# Refining a minibinder against a DUF6993 protein

The target was a DUF6993 domain-containing protein from Microbacteriaceae: MAFVPGGTAQQNLPIFAQTVASVWSGPDQVHGRAYIDALVADGFSKADMQVTNDETTIGRAVESLQFSVRLGDECLIGQVGPTIASPVTEVAPGLVSGGCLIGQTRPINW

The starting design was a 78-residue minibinder: DPYITEEIIRLLQRLEKQIEKLQDKFKQGGLPDPKDLLALQKAYAELEYILANRENVSPEEVQKAIAAAEEILARVER

The predicted pose of the binder on its target:
């Protein structure tokens, strides 16, 4: 499967899900940067992404790590965590305020 | 319909509050259900879209989004 340039979130859901599953199967299951970097390698734009923190305030893995890519007025959203059986990947509408996820997100500064 | 608009606005406020609450619990090392946070995010996005695009959304879609929001709120506000 390949990234669909100019495509909708629904058209790109297959490659998004494939990439998420690939990172999940490796050593970086709960490392948000790994998901972002893999999606960039597919061709998704880093500027259109959000990711939440990997760790709690005391440095343990967070139980819900979310990340997203905005494509026009739609979003691809992924969720992983150390105790889930498999990743969740879904399409949702984009926020009117911009982006995909409300609440606390982490800067993508790499 | 002004009653539906007001209802959606109130639901959005409740959803935002619960999203922040669950994020704080995760940040503190708690174990709320991660599926609830995702469901809250999606319900928020769907209702916000409806509020901004009412002419493009059927009454059936409005009721489905309201029902989904009410279901997740009932689960997390207990």
């Amino acid at each position: 499967m390949a990234f669909v340039p100019g495509g909708t979130a629904q058209q790109n859901l297959p490659i998004f899900a494939q990439t998420v599953a690939s990172v999940w199967s490796g050593p970086d299951q709960v490392h948000g940067r790994a998901y972002i970097d893999a999606l960039v390698a597919d061709g998704f734009s880093k500027a259109d992404m959000q990711v939440t923190n990997d760790e709690t305030t005391i440095g343990r893995a967070v139980e819900s790590l979310q990340f997203s890519v905005r494509l026009g007025d739609e979003c691809l959203i992924g969720q992983v965590g150390p105790t889930i059986a498999s990743p969740v990947t879904e399409v949702a509408p984009g926020l009117v305020s911009g982006g995909c996820l409300i609440g606390q997100t982490r800067p993508i500064n790499w | 319909d002004p009653y539906i608009t007001e209802e959606i606005i109130r639901l959005l406020q409740r959803l935002e509050k619960q999203i922040e609450k669950l994020q704080d619990k995760f940040k503190q090392g708690g174990l709320p259900d991660p599926k609830d946070l995702l469901a809250l995010q999606k319900a928020y996005a769907e209702l916000e879209y409806i509020l901004a695009n009412r002419e493009n959304v059927s009454p059936e879609e409005v009721q489905k989004a309201i029902a989904a929001a009410e279901e997740i709120l009932a689960r997390v506000e207990r």

Two binder helices and their connecting loop formed the interface. Helix 1 lay against target loops at T57, E63, S64 and I102 to Q104, while helix 2 crossed target strands at Q66, V88 and E90 and reached V96.

All structures and effects described here were computed, not measured. Each step changed the best design so far, called the parent.

## Step 1: Q23H/D24H/F26M

All told, the Q23H/D24H/F26M variant was predicted to bind more weakly. In the parent's helix 1, Q23 and D24 hydrogen-bonded to target Q104, and F26 rested on target E63 and S64. The variant could not be placed reliably, so disruption of those contacts is only a plausible cause.

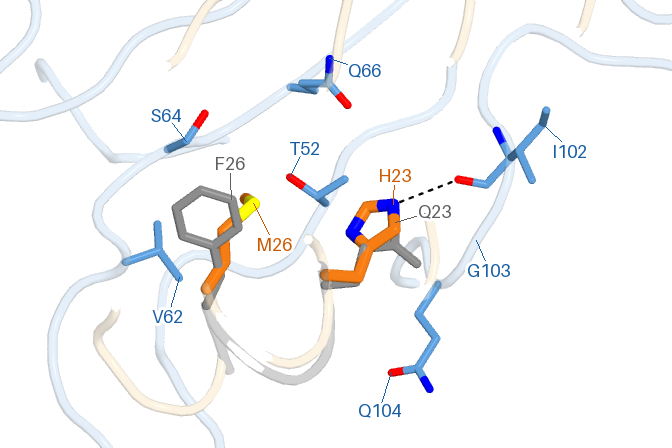
Q23H/F26M near target S64 and Q104, with old side chains gray, new ones orange and target residues blue. Throughout, dashed lines are the polar contacts of just the one model drawn; the text follows the consensus of the predictions, so the two can differ.

## Step 2: L37G/A45S

Modelled with the target, L37G/A45S seemed a weaker binder. On helix 2, L37 had touched target Q66, and A45 target P93. The new arrangement was uncertain, but glycine may have both removed packing and loosened the helix.

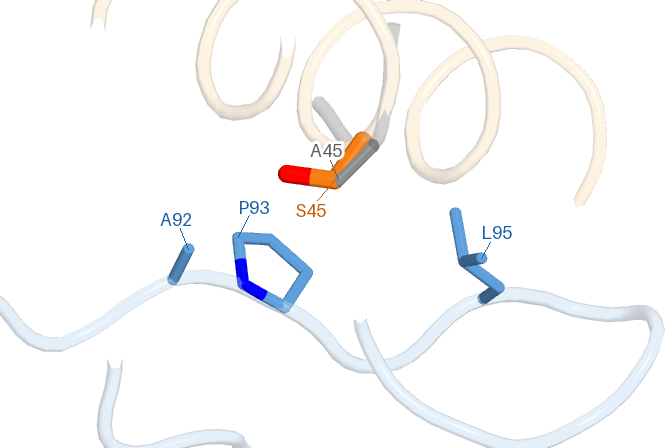
A45S beside target A92, P93 and L95.

## Step 3: Q41Y

As a result of Q41Y, predicted affinity rose sharply. This helix 2 position gave up a hydrogen bond to the backbone of target I102, kept its contact with target L101, and added packing against target Q66 and I102. The broad aromatic ring probably filled the site better. Binder P34 and K35 also reached target I84. The variant became the parent.

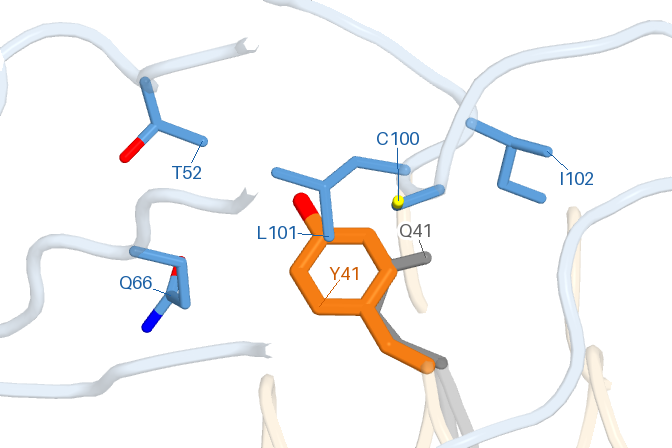
Q41Y among target Q66, L101 and I102.

## Step 4: E20Y/F26I

Given E20Y/F26I, the binder was expected to bind better. On helix 1, E20 had only grazed target Q104, whereas Y20 lay on target G103. Position 26 shifted from target E63 and S64 to V62, a natural hydrophobic partner for isoleucine. Binder Q23 also gained a hydrogen bond to the backbone of target I102. Either change may have helped, and both were carried forward.

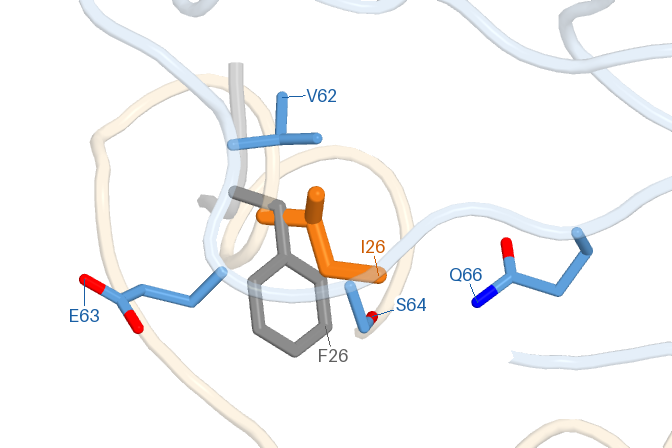
F26I beside target V62, E63 and S64.

## Step 5: L31K/E48D/R75K

L31K/E48D/R75K was expected to leave the complex about as strong. Loop position 31 kept target E63 but lost I84. On helix 2, the shorter D48 lost target L95 but still hydrogen-bonded to the V96 backbone, while position 75, on helix 3, made no lasting contact. New packing by binder L38 and Y49 may have offset the losses. The parent stayed.

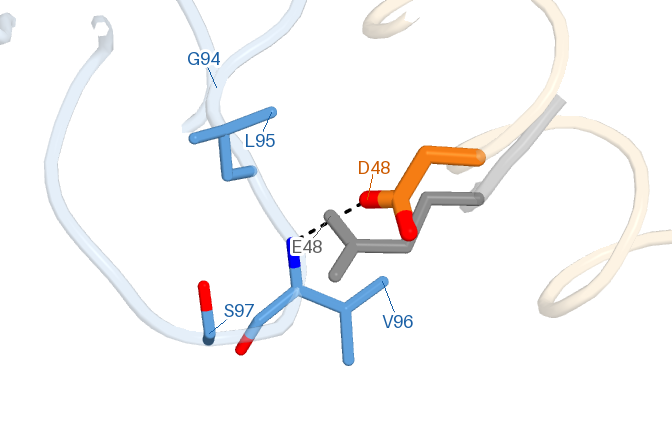
E48D near target L95 and V96.

## Step 6: L31K/Y41Q/E48D

Overall, L31K/Y41Q/E48D was predicted to bind much like the parent and was not kept. Binder K31 and D48 behaved as in step 5, while Q41 lost target Q66 and recovered its hydrogen bond to the I102 backbone. The contacts do not explain why removing the ring cost so little here.

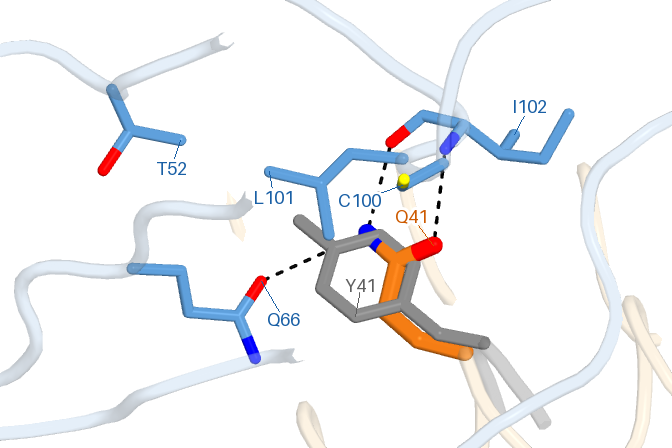
Y41Q among target Q66, L101 and I102.

## Step 7: L31I/P34A/L38A

In the modelled complex, L31I/P34A/L38A seemed no different as a binder. In the loop, I31 lost target I84, while A34 preserved proline's contacts, including a backbone hydrogen bond to target Q79. On helix 2, A38 lost target V88 but added a backbone bond to Q79, perhaps compensating. The parent was retained.

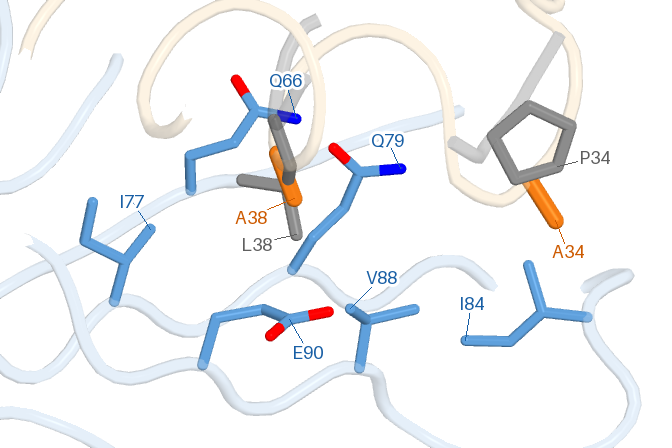
P34A/L38A near target Q79, I84 and V88.

## Step 8: I19Y/Q23G/G30N

With I19Y/Q23G/G30N, predicted affinity fell sharply. Binder I19 had rested on target I102, Q23 had hydrogen-bonded to the target backbone at I102 and Q104, and G30 had scarcely met target E63. No dependable structure emerged. Losing the glutamine amide, crowding at position 19 or stiffening the loop could each have contributed.

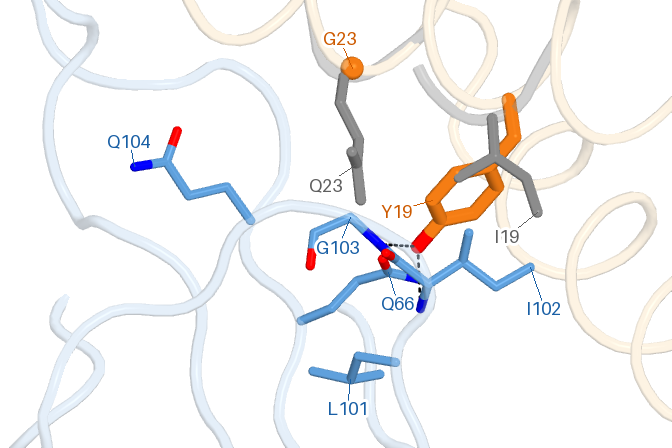
I19Y/Q23G beside target I102, G103 and Q104.

## Step 9: Y20F

Given Y20F, the binder was expected to bind no differently. Both rings lay against target G103, suggesting that the tyrosine hydroxyl added little. The parent kept Y20.

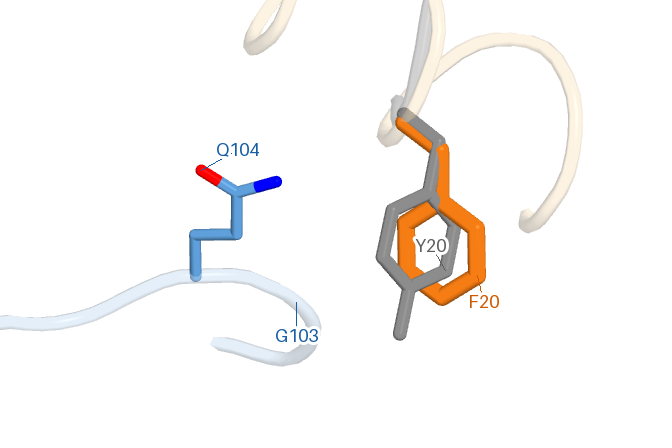
Y20F beside target G103 and Q104.

## Step 10: G29K/L31Y/K42Y

G29K/L31Y/K42Y was expected to weaken the complex greatly. In the parent, G29 brushed target T56 and E63, L31 touched target E63 and I84, and K42 on helix 2 formed a salt bridge with target E90. Tyrosine cannot supply that positive charge, but the variant's placement was unreliable, and the loop changes may have mattered too.

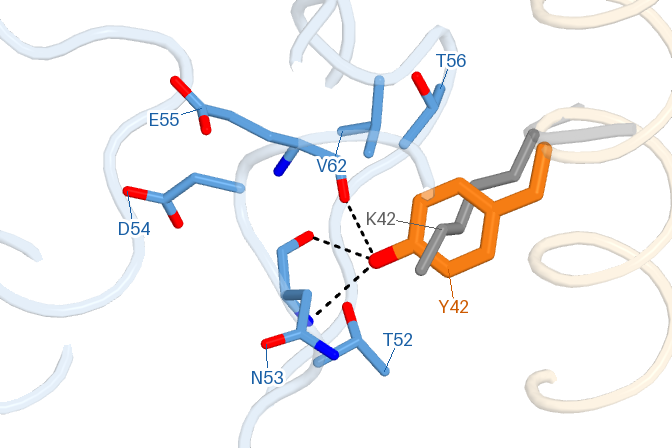
K42Y near target T52, T56 and V62, with the old binder laid onto the new pose.

## Step 11: K27G/L31K/Y41Q

On balance, K27G/L31K/Y41Q was predicted to bind more weakly. At the end of helix 1, G27 traded packing on target T57 for an added hydrogen bond. Binder K31 exchanged target I84 for a hydrogen bond to T83, and binder Q41 again lost target Q66. The new polar contacts may not have repaid the lost packing.

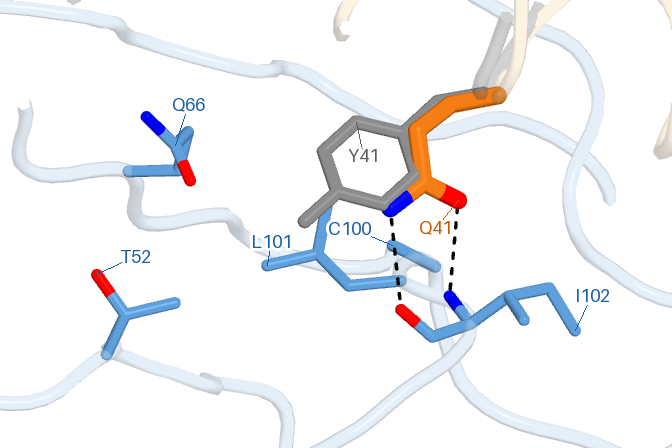
Y41Q near target Q66, L101 and I102.

## Step 12: Y41A/E48D/Y49W

Modelled with the target, Y41A/E48D/Y49W seemed a far weaker binder. Binder A41 no longer reached target Q66 or L101, D48 held on to target V96, and W49 settled against target P93. An empty space at position 41 is a likely cause, though that change was not tested alone.

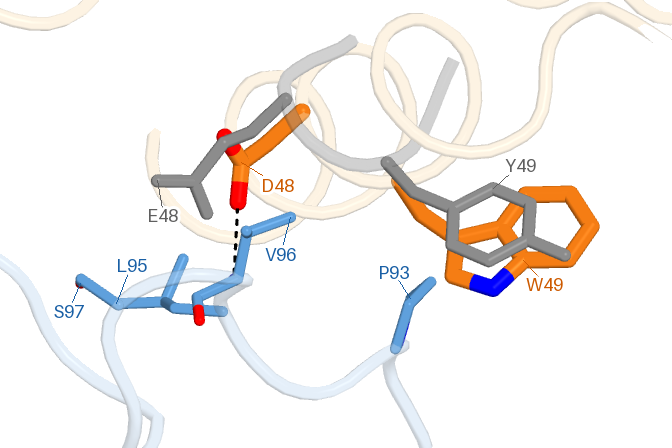
E48D/Y49W near target P93, L95 and V96.

## Step 13: P34Y/Y44F

As a result of P34Y/Y44F, predicted affinity dropped. Binder Y34 kept proline's contacts and added target V88, while F44 on helix 2 still covered target L95 and I102. Binder L31 slipped off target I84, but the contacts offer no clear explanation.

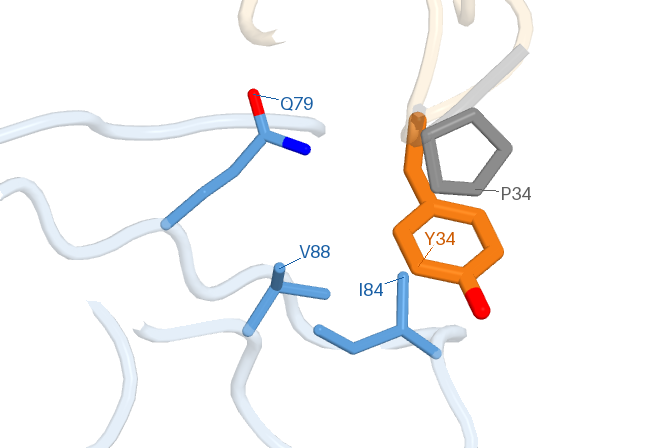
P34Y beside target Q79, I84 and V88.

## Step 14: Y20E/K27G/E48D

Given Y20E/K27G/E48D, the binder was expected to bind better. Position 20 lost its contact with target G103, and D48 kept its bond to target V96. Removing the K27 side chain cost packing on target T57 and a bond to target Q104, but G27 added a backbone hydrogen bond to T57, and binder D24 regained Q104. Glycine may have let the backbones fit more closely, although no single change can be credited. This variant became the parent.

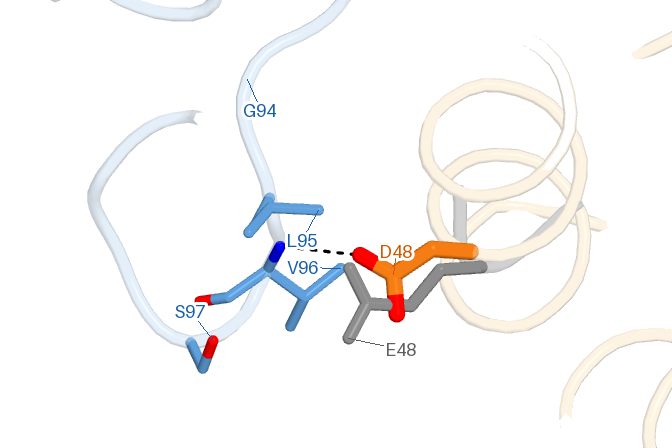
E48D beside target L95, V96 and S97.

## Step 15: T5S/Y41Q/E46N

T5S/Y41Q/E46N was expected to weaken the complex. Position 5 on helix 1 made no lasting contact, and position 46 on helix 2 still touched target P93. More likely causes were binder Q41 losing target Q66, and binder Q23 and D24 losing hydrogen bonds to target I102 and Q104, respectively.

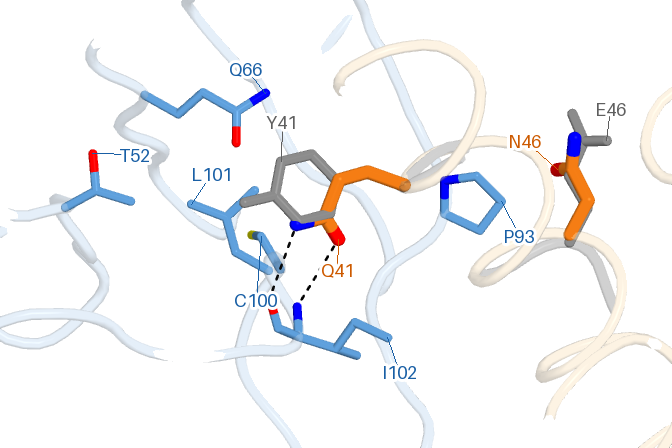
Y41Q/E46N near target Q66, P93 and L101.

## Step 16: Y44R/A45L

All told, Y44R/A45L was predicted to bind far more weakly. The binder sat differently: position 44 left target L95 and I102 for a salt bridge with target E63, and position 45 left target P93 and only skimmed Q66. Added charge and bulk probably suited the original, snug hydrophobic patch poorly.

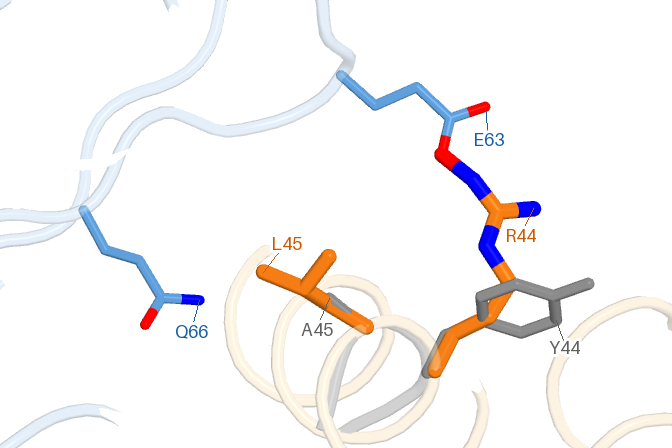
Y44R/A45L near target E63 and Q66, with the old binder laid onto the new pose.

## Step 17: Y41Q

In the modelled complex, the Y41Q variant seemed a weaker binder. Glutamine regained its bond to the backbone of target I102 but lost target Q66, and binder D24 released target Q104. Like step 3, this isolated change suggested that ring packing was worth more than the hydrogen bond, although step 6 indicated that the margin depended on surrounding residues.

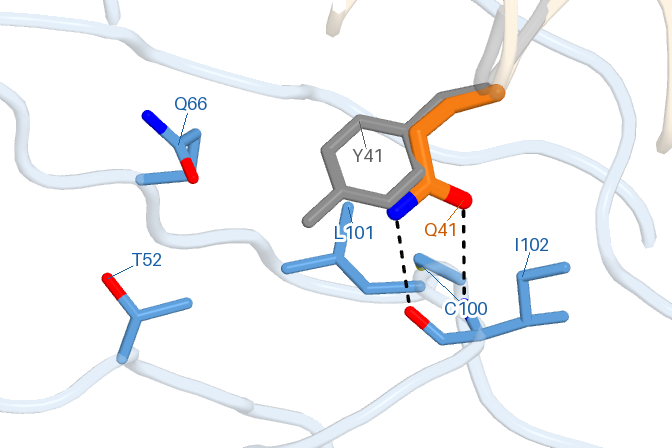
Y41Q beside target Q66, L101 and I102.

## What the target wants from a binder

The best design came from step 14. It carried F26I/K27G/Q41Y/E48D and was predicted to bind far better than the start, with a confidently modelled interface.

Its sequence was: DPYITEEIIRLLQRLEKQIEKLQDKIGQGGLPDPKDLLALYKAYAELDYILANRENVSPEEVQKAIAAAEEILARVER

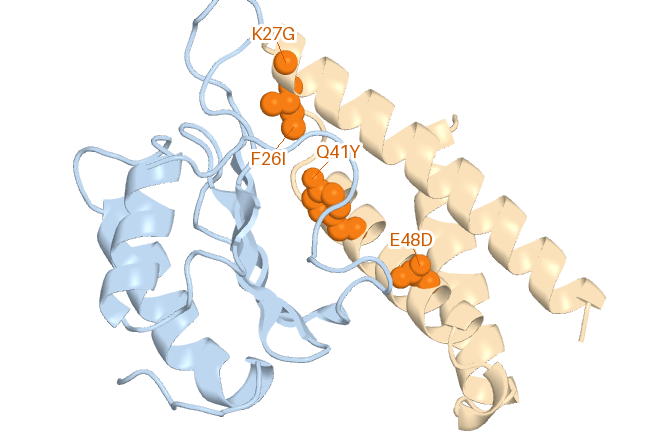
The final complex, with the target pale blue, the binder pale orange and the changed side chains as orange spheres.

On helix 2, the predictions most clearly favor tyrosine at binder position 41, against target Q66 and L101. Less directly, they support an aromatic residue at 44 over target L95 and I102, a small alanine at 45 against target P93, leucine at 37 on target Q66, and a positive charge at 42 for target E90. Either acidic residue at 48 can hydrogen-bond to the backbone of target V96.

On helix 1, the favored design has I19 on target I102, polar Q23 and D24 bonding to that same target loop, hydrophobic I26 on target V62, and the backbone of G27 paired with target T57. Binder positions 20, 31 and 38 tolerated some variation.

The predictions argue against shrinking position 41 to alanine, placing glycine at 23 or 37, removing the charge at 42, or adding charge and bulk at 44 and 45, though each of these warnings comes from several changes made together.